# Fitting a nanobody to a ladderlectin-like protein

A tryptophan on a helix is the landmark of this site, with a proline beside it and a mix of hydrophobic and acidic side chains nearby. The target is a ladderlectin-like protein from the fish group Percomorphaceae, possibly a single domain of it, and the binder is a nanobody. Every structure and outcome here is a prediction, untested at the bench.

Target sequence: MIGASKAQEIVCPEGWTRFQGRCYYYNTEALTWPEADANCAGLEASLVSIHSPQEYTFLFQQVPVNGISATWLGGFYLEGEWMWLDGSWFYQGFFAEPSPYNTNPCLSVFSSDGWINYNCNQYFPSFCVKAALSHTGQTE

Starting nanobody: EVQLQASGGGLVQAGGSLRLSCAASRSSFRILLMGWYRQAPGKQRELVASIKLNRTTKYPDSVKGRFAISRDNAENTVYLQMNSLKPEDTAVYYCNTKNVFSTEFWGQGTQVTVSS

A model of the two together, with the target as the first chain:
Amino acid sequence: MIGASKAQEIVCPEGWTRFQGRCYYYNTEALTWPEADANCAGLEASLVSIHSPQEYTFLFQQVPVNGISATWLGGFYLEGEWMWLDGSWFYQGFFAEPSPYNTNPCLSVFSSDGWINYNCNQYFPSFCVKAALSHTGQTE
Amino acid sequence: EVQLQASGGGLVQAGGSLRLSCAASRSSFRILLMGWYRQAPGKQRELVASIKLNRTTKYPDSVKGRFAISRDNAENTVYLQMNSLKPEDTAVYYCNTKNVFSTEFWGQGTQVTVSS
């Protein structure tokens, strides 16, 4: 029993799926992007940011096979740049076939097609994410 | 629709400081960008400071180093700390907000007067 335990965040609420220290929730209710943002915030979470191909692949596996809709992510375009709602670095390399940013400033994913930007008034399911908490409630 | 209430203006001597605040009413849309603009008589309205949701800031050279913008996301309030004020800072100061649709809402303005 030596050394500080940097407990991995392994606990997710019921209905949430764990991946690499984070908890993910697929909300099947079709909402506009701002409504999806508010919904995730009400769950003490955020619309998803995606930072690796592995995370991307994991999230696609959570979309129902018979789903034909895009799914909202936490990316948005404002003042000349794409950003994630959580402030993390935005990588544009996953755009499959981008639409004009000023009229389609909200980010989604559609099956395996990569990022698809869209009008924020569309109604789509969404992904929420939050850190998984250990029983200690701490990470380093 | 977002209503903006600005306050904190007034008369101050050159070299002095003022702190402006602007509270936005509750909205169904998250406010992604908040900013301060100013307009002196006979001049165009110009950006003074802006701050994004991730707190990235932008300032023109005329105020950089003297003015500091900050925001309280829980209260939907933006602040402008103005230090080392100069007579040329005299203007009506307006706050604004933008949401994801790039829709802008503007406050009524607050007068700042810097005497020499």
């Amino acid at each position: 029993m030596i050394g500080a335990s940097k407990a991995q965040e392994i606990v997710c609420p019921e209905g949430w799926t764990r991946f690499q220290g984070r908890c993910y929730y697929y909300n099947t209710e079709a909402l506009t992007w701002p409504e999806a943002d508010a919904n995730c915030a009400g769950l003490e979470a955020s619309l998803v940011s995606i930072h690796s191909p592995q995370e991307y692949t994991f999230l696609f596996q959570q979309v129902p096979v018979n789903g034909i809709s895009a799914t909202w992510l936490g990316g948005f375009y404002l003042e000349g740049e794409w950003m994630w709602l959580d402030g993390s670095w935005f990588y544009q390399g996953f755009f499959a076939e981008p639409s004009p940013y000023n009229t389609n400033p909200c980010l989604s994913v559609f099956s395996s097609d990569g990022w698809i930007n869209y009008n924020c008034n569309q109604y789509f399911p969404s992904f929420c994410v939050k850190a998984a908490l250990s029983h200690t409630g701490q990470t380093e | 629709e977002v209503q903006l209430q600005a306050s904190g203006g007034g008369l101050v001597q050159a070299g002095g400081s003022l702190r402006l605040s602007c509270a936005a009413s509750r909205s169904s849309f998250r406010i992604l960008l908040m900013g301060w603009y100013r307009q002196a008589p006979g001049k165009q309205r110009e950006l003074v400071a802006s701050i994004k949701l991730n707190r990235t800031t932008k300032y023109p050279d005329s105020v950089k180093g003297r003015f500091a913008i900050s925001r309280d996301n829980a209260e939907n309030t933006v602040y402008l700390q103005m230090n080392s004020l100069k007579p040329e800072d005299t203007a009506v100061y307006y706050c604004n907000t933008k949401n994801v649709f790039s829709t802008e809402f503007w406050g009524q303005g607050t007068q700042v007067t810097v005497s020499s």

Numbering is sequential along each chain, with no antibody scheme applied. At the start, the nanobody's CDR1 loop touches the target's Pro34, Phe76 and Leu78, and its CDR3 lies against the target's Trp33 and Cys120. The binder's Arg30, Lys52 and Lys98 form salt bridges with the target's Asp37, Glu81 and Glu79, respectively. Each variant is made from the best design so far, the incumbent, and compared with it.

## 1. What happens when CDR2 and CDR3 change together?

The variant combining Asn54 to Asp, Phe101 to Tyr and Ser102 to Pro scores below the starting design, which remains the incumbent. Originally, Phe101 rests on the target's Pro34, Cys120 and Asn121, while Asn54 grazes its Met83 and Gly87, and Ser102 its Leu78. The variant has no reliable pose. Added negative charge near an acidic surface or a proline constraining the loop could be responsible, but the mutations cannot be separated.

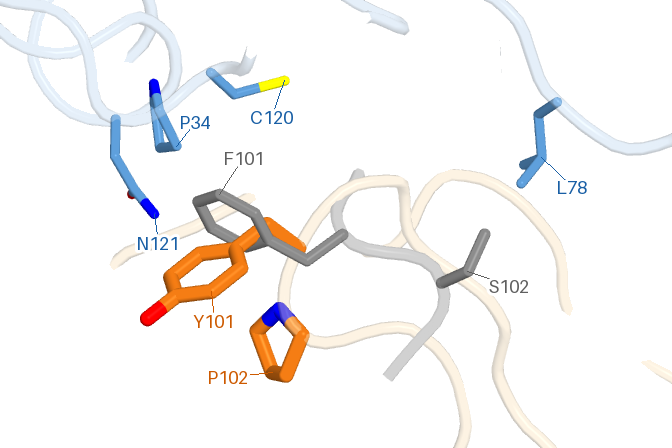
Phe101 to Tyr and Ser102 to Pro near the target's Pro34, Leu78, Cys120 and Asn121, with old side chains gray, new ones orange and target residues blue. Throughout, dashed lines are the polar contacts of just the one model drawn; some don't hold up in repeat predictions, and the text doesn't count them.

## 2. How does leucine compare with lysine at position 52?

Lys52 to Leu in CDR2 brings a predicted gain and is carried forward. The lysine pairs with the target's Glu81 and leans on Met83; leucine gives up the salt bridge and keeps the methionine contact. An exposed salt bridge competes with water, so hydrophobic packing may be worth more here.

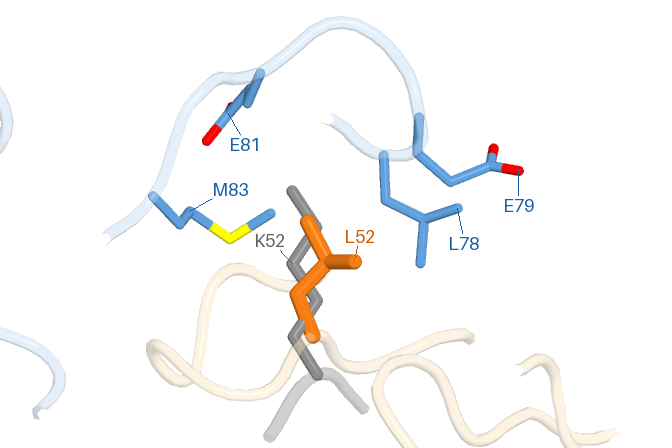
Lys52 to Leu beside the target's Leu78, Glu79, Glu81 and Met83.

## 3. What does an extra carbon do at position 100?

With Val100 to Ile in CDR3, computed binding goes up, giving a new incumbent. Valine touches the target's Trp33 and Cys120, and isoleucine also reaches Phe76 and Cys106. The binder's Phe101 loses touch with Cys120, but filling this hydrophobic recess more fully appears to outweigh that.

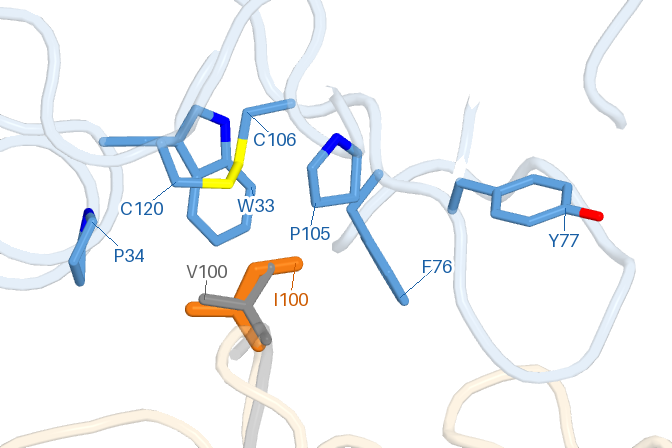
Val100 to Ile among target residues including Trp33, Phe76, Cys106 and Cys120.

## 4. How does an aromatic ring fare at position 32?

Leu32 to Phe in CDR1 comes out far behind in the prediction, so leucine stays. Leucine sits on the target's Phe76 and Leu78, and the ring adds Trp33 and Leu85 to those. More contact need not mean a better fit: the ring may crowd the site, though the contacts alone do not explain the result.

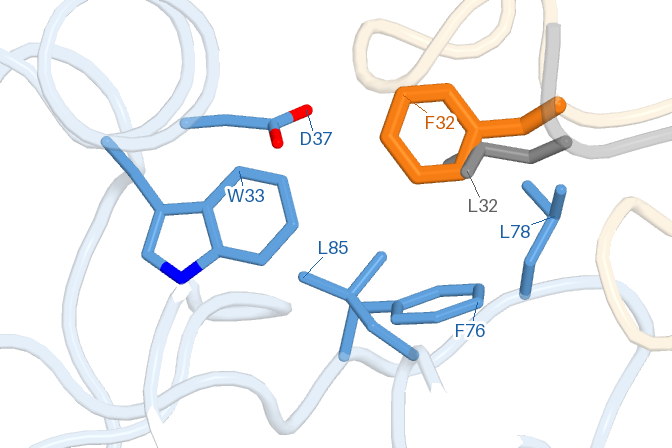
Leu32 to Phe near the target's Trp33, Asp37, Phe76, Leu78 and Leu85.

## 5. And a smaller side chain in the same place?

Leu32 to Val produces a large predicted loss and is dropped. No trustworthy pose emerges. Valine is shorter and branches next to the backbone, so it may be unable to meet the target's Phe76 and Leu78 as leucine does.

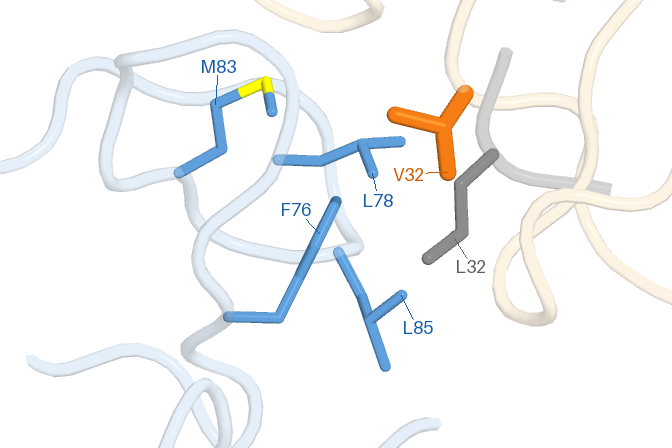
Leu32 to Val near the target's Phe76, Leu78, Met83 and Leu85.

## 6. How does arginine compare with lysine at position 98?

Lys98 to Arg in CDR3 scores far below the incumbent, which stands. Lysine forms a salt bridge with the target's Glu79, whereas the arginine variant cannot be placed with confidence. Both are positive, so the broader tip or longer reach of arginine is the likely difficulty.

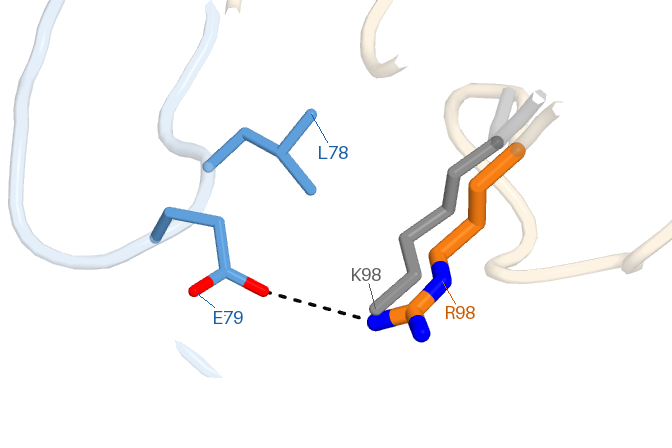
Lys98 to Arg beside the target's Leu78 and Glu79.

## 7. What happens when CDR1 and CDR3 change together?

Phe29 to Ile, Phe101 to Tyr and Ser102 to Arg jointly come out ahead in the prediction, and all are kept. Ile29 takes over the contact with the target's Pro34. Tyr101 still lies against Pro34 and Asn121, and now hydrogen-bonds to the latter. Where serine only brushed Leu78, the binder's Arg102 settles against it and against the target's Asn102, bonding to that residue's backbone.

No single mutation can take the credit. Tyr101 also appears in the first variant, so a mutation's company matters when judging it.

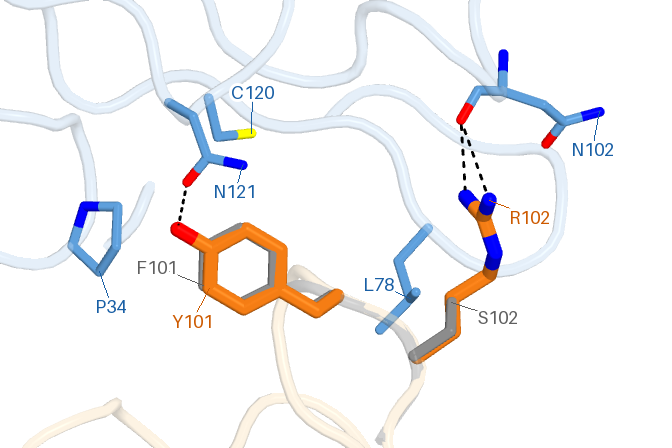
Phe101 to Tyr and Ser102 to Arg near the target's Pro34, Leu78, Asn102, Cys120 and Asn121.

## 8. What does removing a hydroxyl do at position 57?

Thr57 to Val in CDR2 leaves computed binding about level, and the incumbent is retained. The two side chains have similar shapes, and neither touches the target consistently.

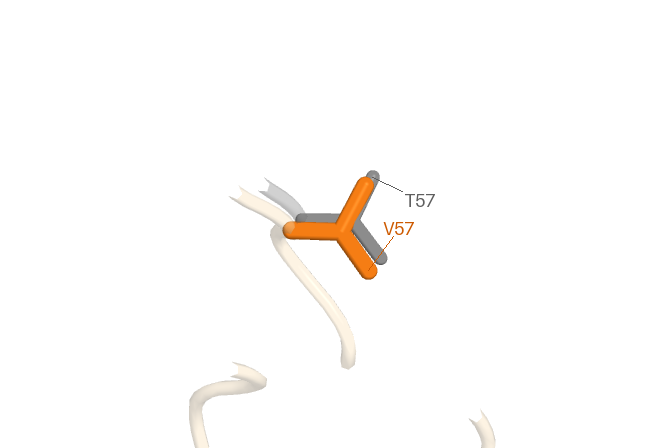
Thr57 to Val, with no target residue close enough to draw.

## 9. How does an unbranched chain behave at position 100?

Computed binding goes down sharply with Ile100 to Met, so isoleucine remains. In the incumbent it nestles among the target's Trp33, Phe76, Pro105, Cys106 and Cys120. Methionine keeps only Trp33 of these and lies toward Pro34 and Asp37.

Its neighbors shift too. Tyr101 leaves the target's Asn121, and Arg102 trades its backbone bond to the target's Asn102 for one to Tyr77, also touching Pro105. A compact, branched side chain seems to seat this loop better than a long, flexible one.

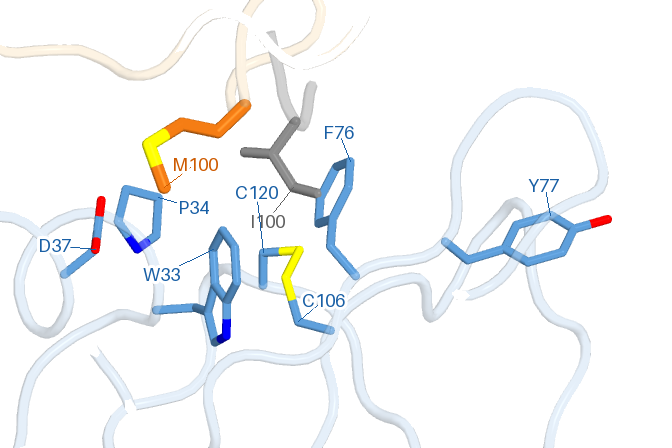
Ile100 to Met among target residues including Trp33, Pro34, Asp37, Phe76 and Cys120.

## 10. What about a polar side chain at position 32?

Leu32 to Asn scores below the incumbent and is set aside. Asparagine loses the target's Phe76 and only skims Leu78. The binder's Ile31 moves onto Trp33 and Phe76, and its Leu33 onto Leu78, while Ile100 slips from Pro105 and Cys106, and Tyr101 stops packing against Asn121.

An amide is a poor match for a hydrophobic patch, yet the predicted loss is smaller than with phenylalanine or valine. Perhaps its leucine-like shape, or the neighbors filling in, softens the cost.

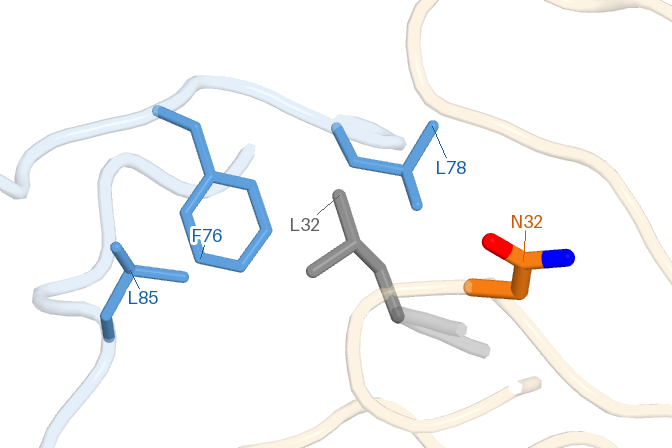
Leu32 to Asn near the target's Phe76, Leu78 and Leu85.

## 11. What does removing a charge do at position 58?

Lys58 to Asn in CDR2 makes no clear difference to the prediction, and lysine stays. It has only a glancing contact with the target's Glu79, and asparagine has no lasting contact, so little seems to be at stake.

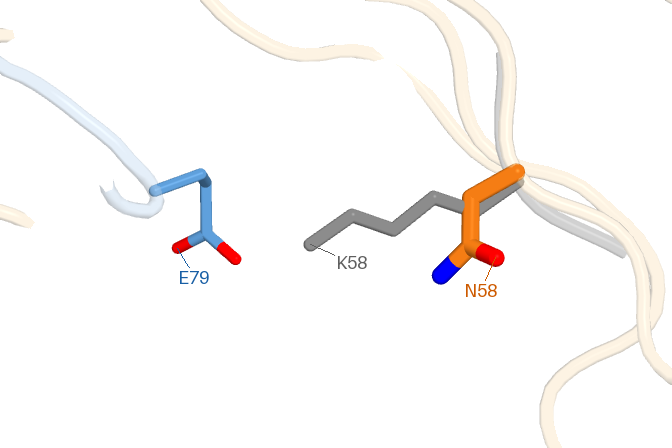
Lys58 to Asn near the target's Glu79.

## 12. How does methionine compare with asparagine at position 54?

Asn54 to Met in CDR2 gives a predicted gain and joins the incumbent. By now asparagine rests on the target's Met83 and Gly87, yet methionine holds no steady contact at all. The new contacts are elsewhere in the loop: Leu52 reaches the target's Phe76, Arg55 hydrogen-bonds to the backbone of Gly87, and Thr56 to Glu81. The benefit is probably indirect, through the way CDR2 settles.

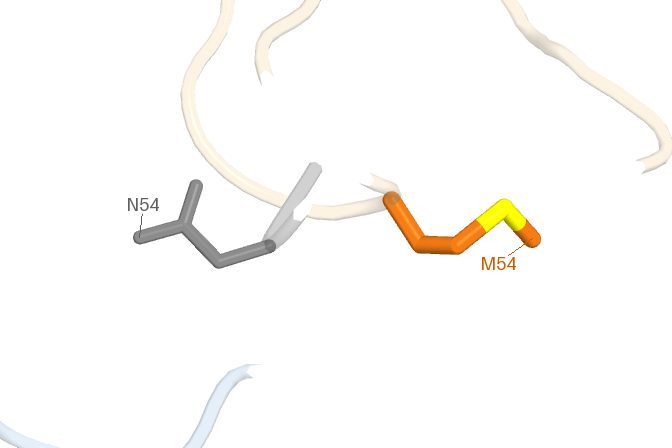
Asn54 to Met, with the old binder laid onto the new pose and no target residue close enough to draw.

## 13. What does a short polar residue do at position 52?

Leu52 to Thr falls far behind in the prediction and is discarded. Leucine now spans the target's Phe76, Leu78, Glu81 and Met83, whereas threonine yields no dependable pose. Lysine and leucine both offer more hydrocarbon and more reach, which this spot appears to need.

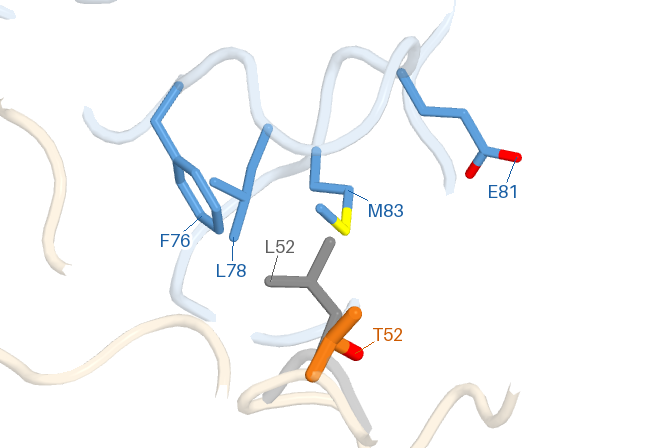
Leu52 to Thr near the target's Phe76, Leu78, Glu81 and Met83.

## 14. How does proline behave at position 56?

Thr56 to Pro in CDR2 scores about even with the incumbent and is not adopted. Threonine's hydrogen bond and packing with the target's Glu81 disappear, while the binder's Lys58 gains a salt bridge to Glu79. One may offset the other, or both may matter little.

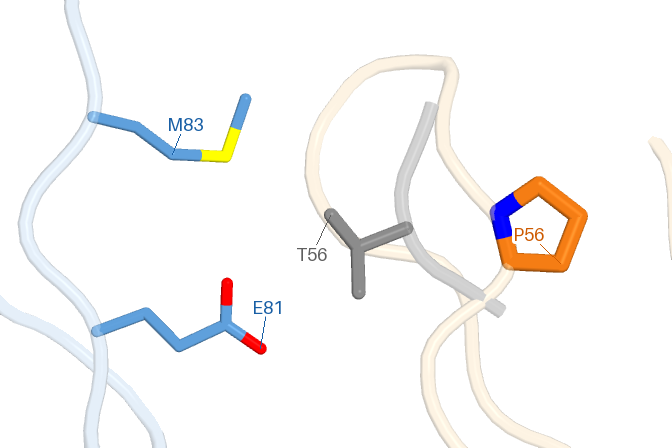
Thr56 to Pro near the target's Glu81 and Met83.

## 15. What does valine do at position 57 with Met54 present?

Thr57 to Val again leaves the prediction essentially unchanged, and threonine stays. Even in the altered loop, neither residue keeps in contact with the target.

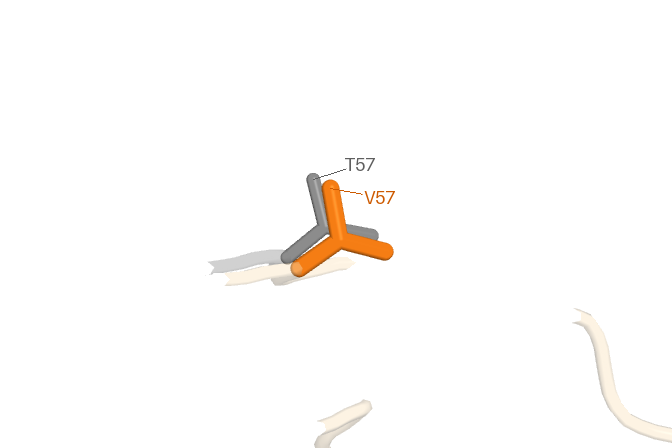
Thr57 to Val, with no target residue near enough to be shown.

## 16. How does a large ring fare at position 99?

Asn99 to Tyr in CDR3 causes a large predicted loss and is not kept. Asparagine only just reaches the target's Leu78, whereas tyrosine lies against Trp33 and Pro34 and hydrogen-bonds to Asp37. The binder's Arg30 picks up Leu85 and its Tyr101 picks up Pro105. However, Ile29 and Tyr101 both lose Pro34, and Tyr101 loses its bond to Asn121. The new ring seems to displace contacts worth more than its own.

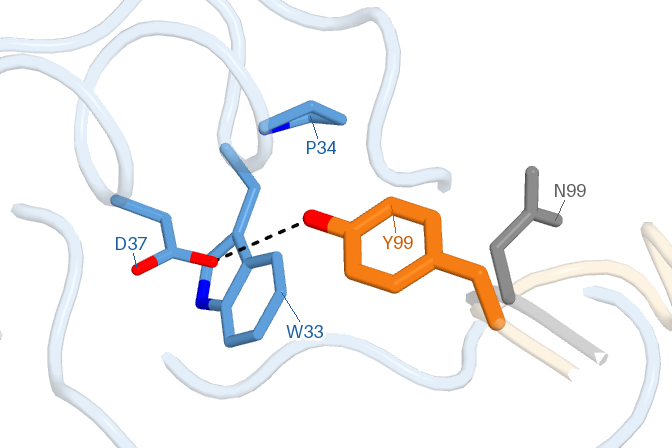
Asn99 to Tyr beside the target's Trp33, Pro34 and Asp37.

## What this target wants from a binder

The best design is variant 12, which carries Phe29 to Ile, Lys52 to Leu, Asn54 to Met, Val100 to Ile, Phe101 to Tyr and Ser102 to Arg. It scores far above the start, with a confidently predicted interface.

Final nanobody: EVQLQASGGGLVQAGGSLRLSCAASRSSIRILLMGWYRQAPGKQRELVASILLMRTTKYPDSVKGRFAISRDNAENTVYLQMNSLKPEDTAVYYCNTKNIYRTEFWGQGTQVTVSS

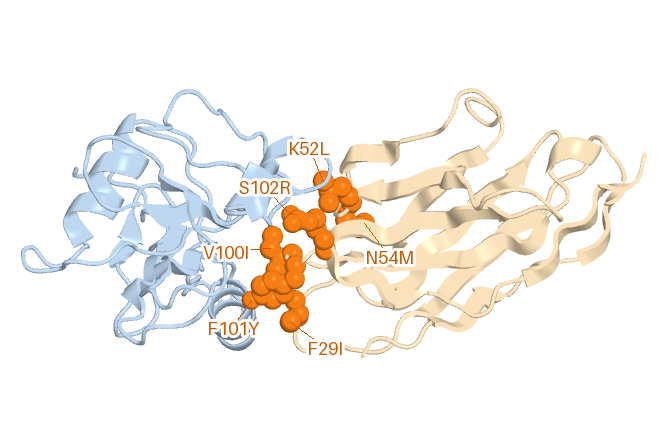
The whole final complex, with the target pale blue, the binder pale orange and side chains that differ from the start as orange spheres.

The predictions favor medium-sized, branched hydrophobic side chains around the target's Phe76. These are the binder's Leu32, which also covers Leu78, its Leu52, which extends to Met83, and its Ile100, which lies against Trp33 and the cysteines. The binder's Leu53 also touches this patch, but is never varied.

Around that core, the predictions favor lysine at 98 facing the target's Glu79, and the untested Arg30 keeps its salt bridge to Asp37. Ile29, Tyr101 and Arg102 are favored as a set, covering the target's Pro34, Asn121, Leu78 and Asn102. Met54 appears to help indirectly, while binder positions 56, 57 and 58 tolerate the substitutions tried.

The predictions disfavor replacing Leu32 with a larger, smaller or polar residue, as well as threonine at 52, arginine at 98, tyrosine at 99 and methionine at 100. Throughout, they reward a side chain that fits alongside its neighbors more than one that simply touches more of the target.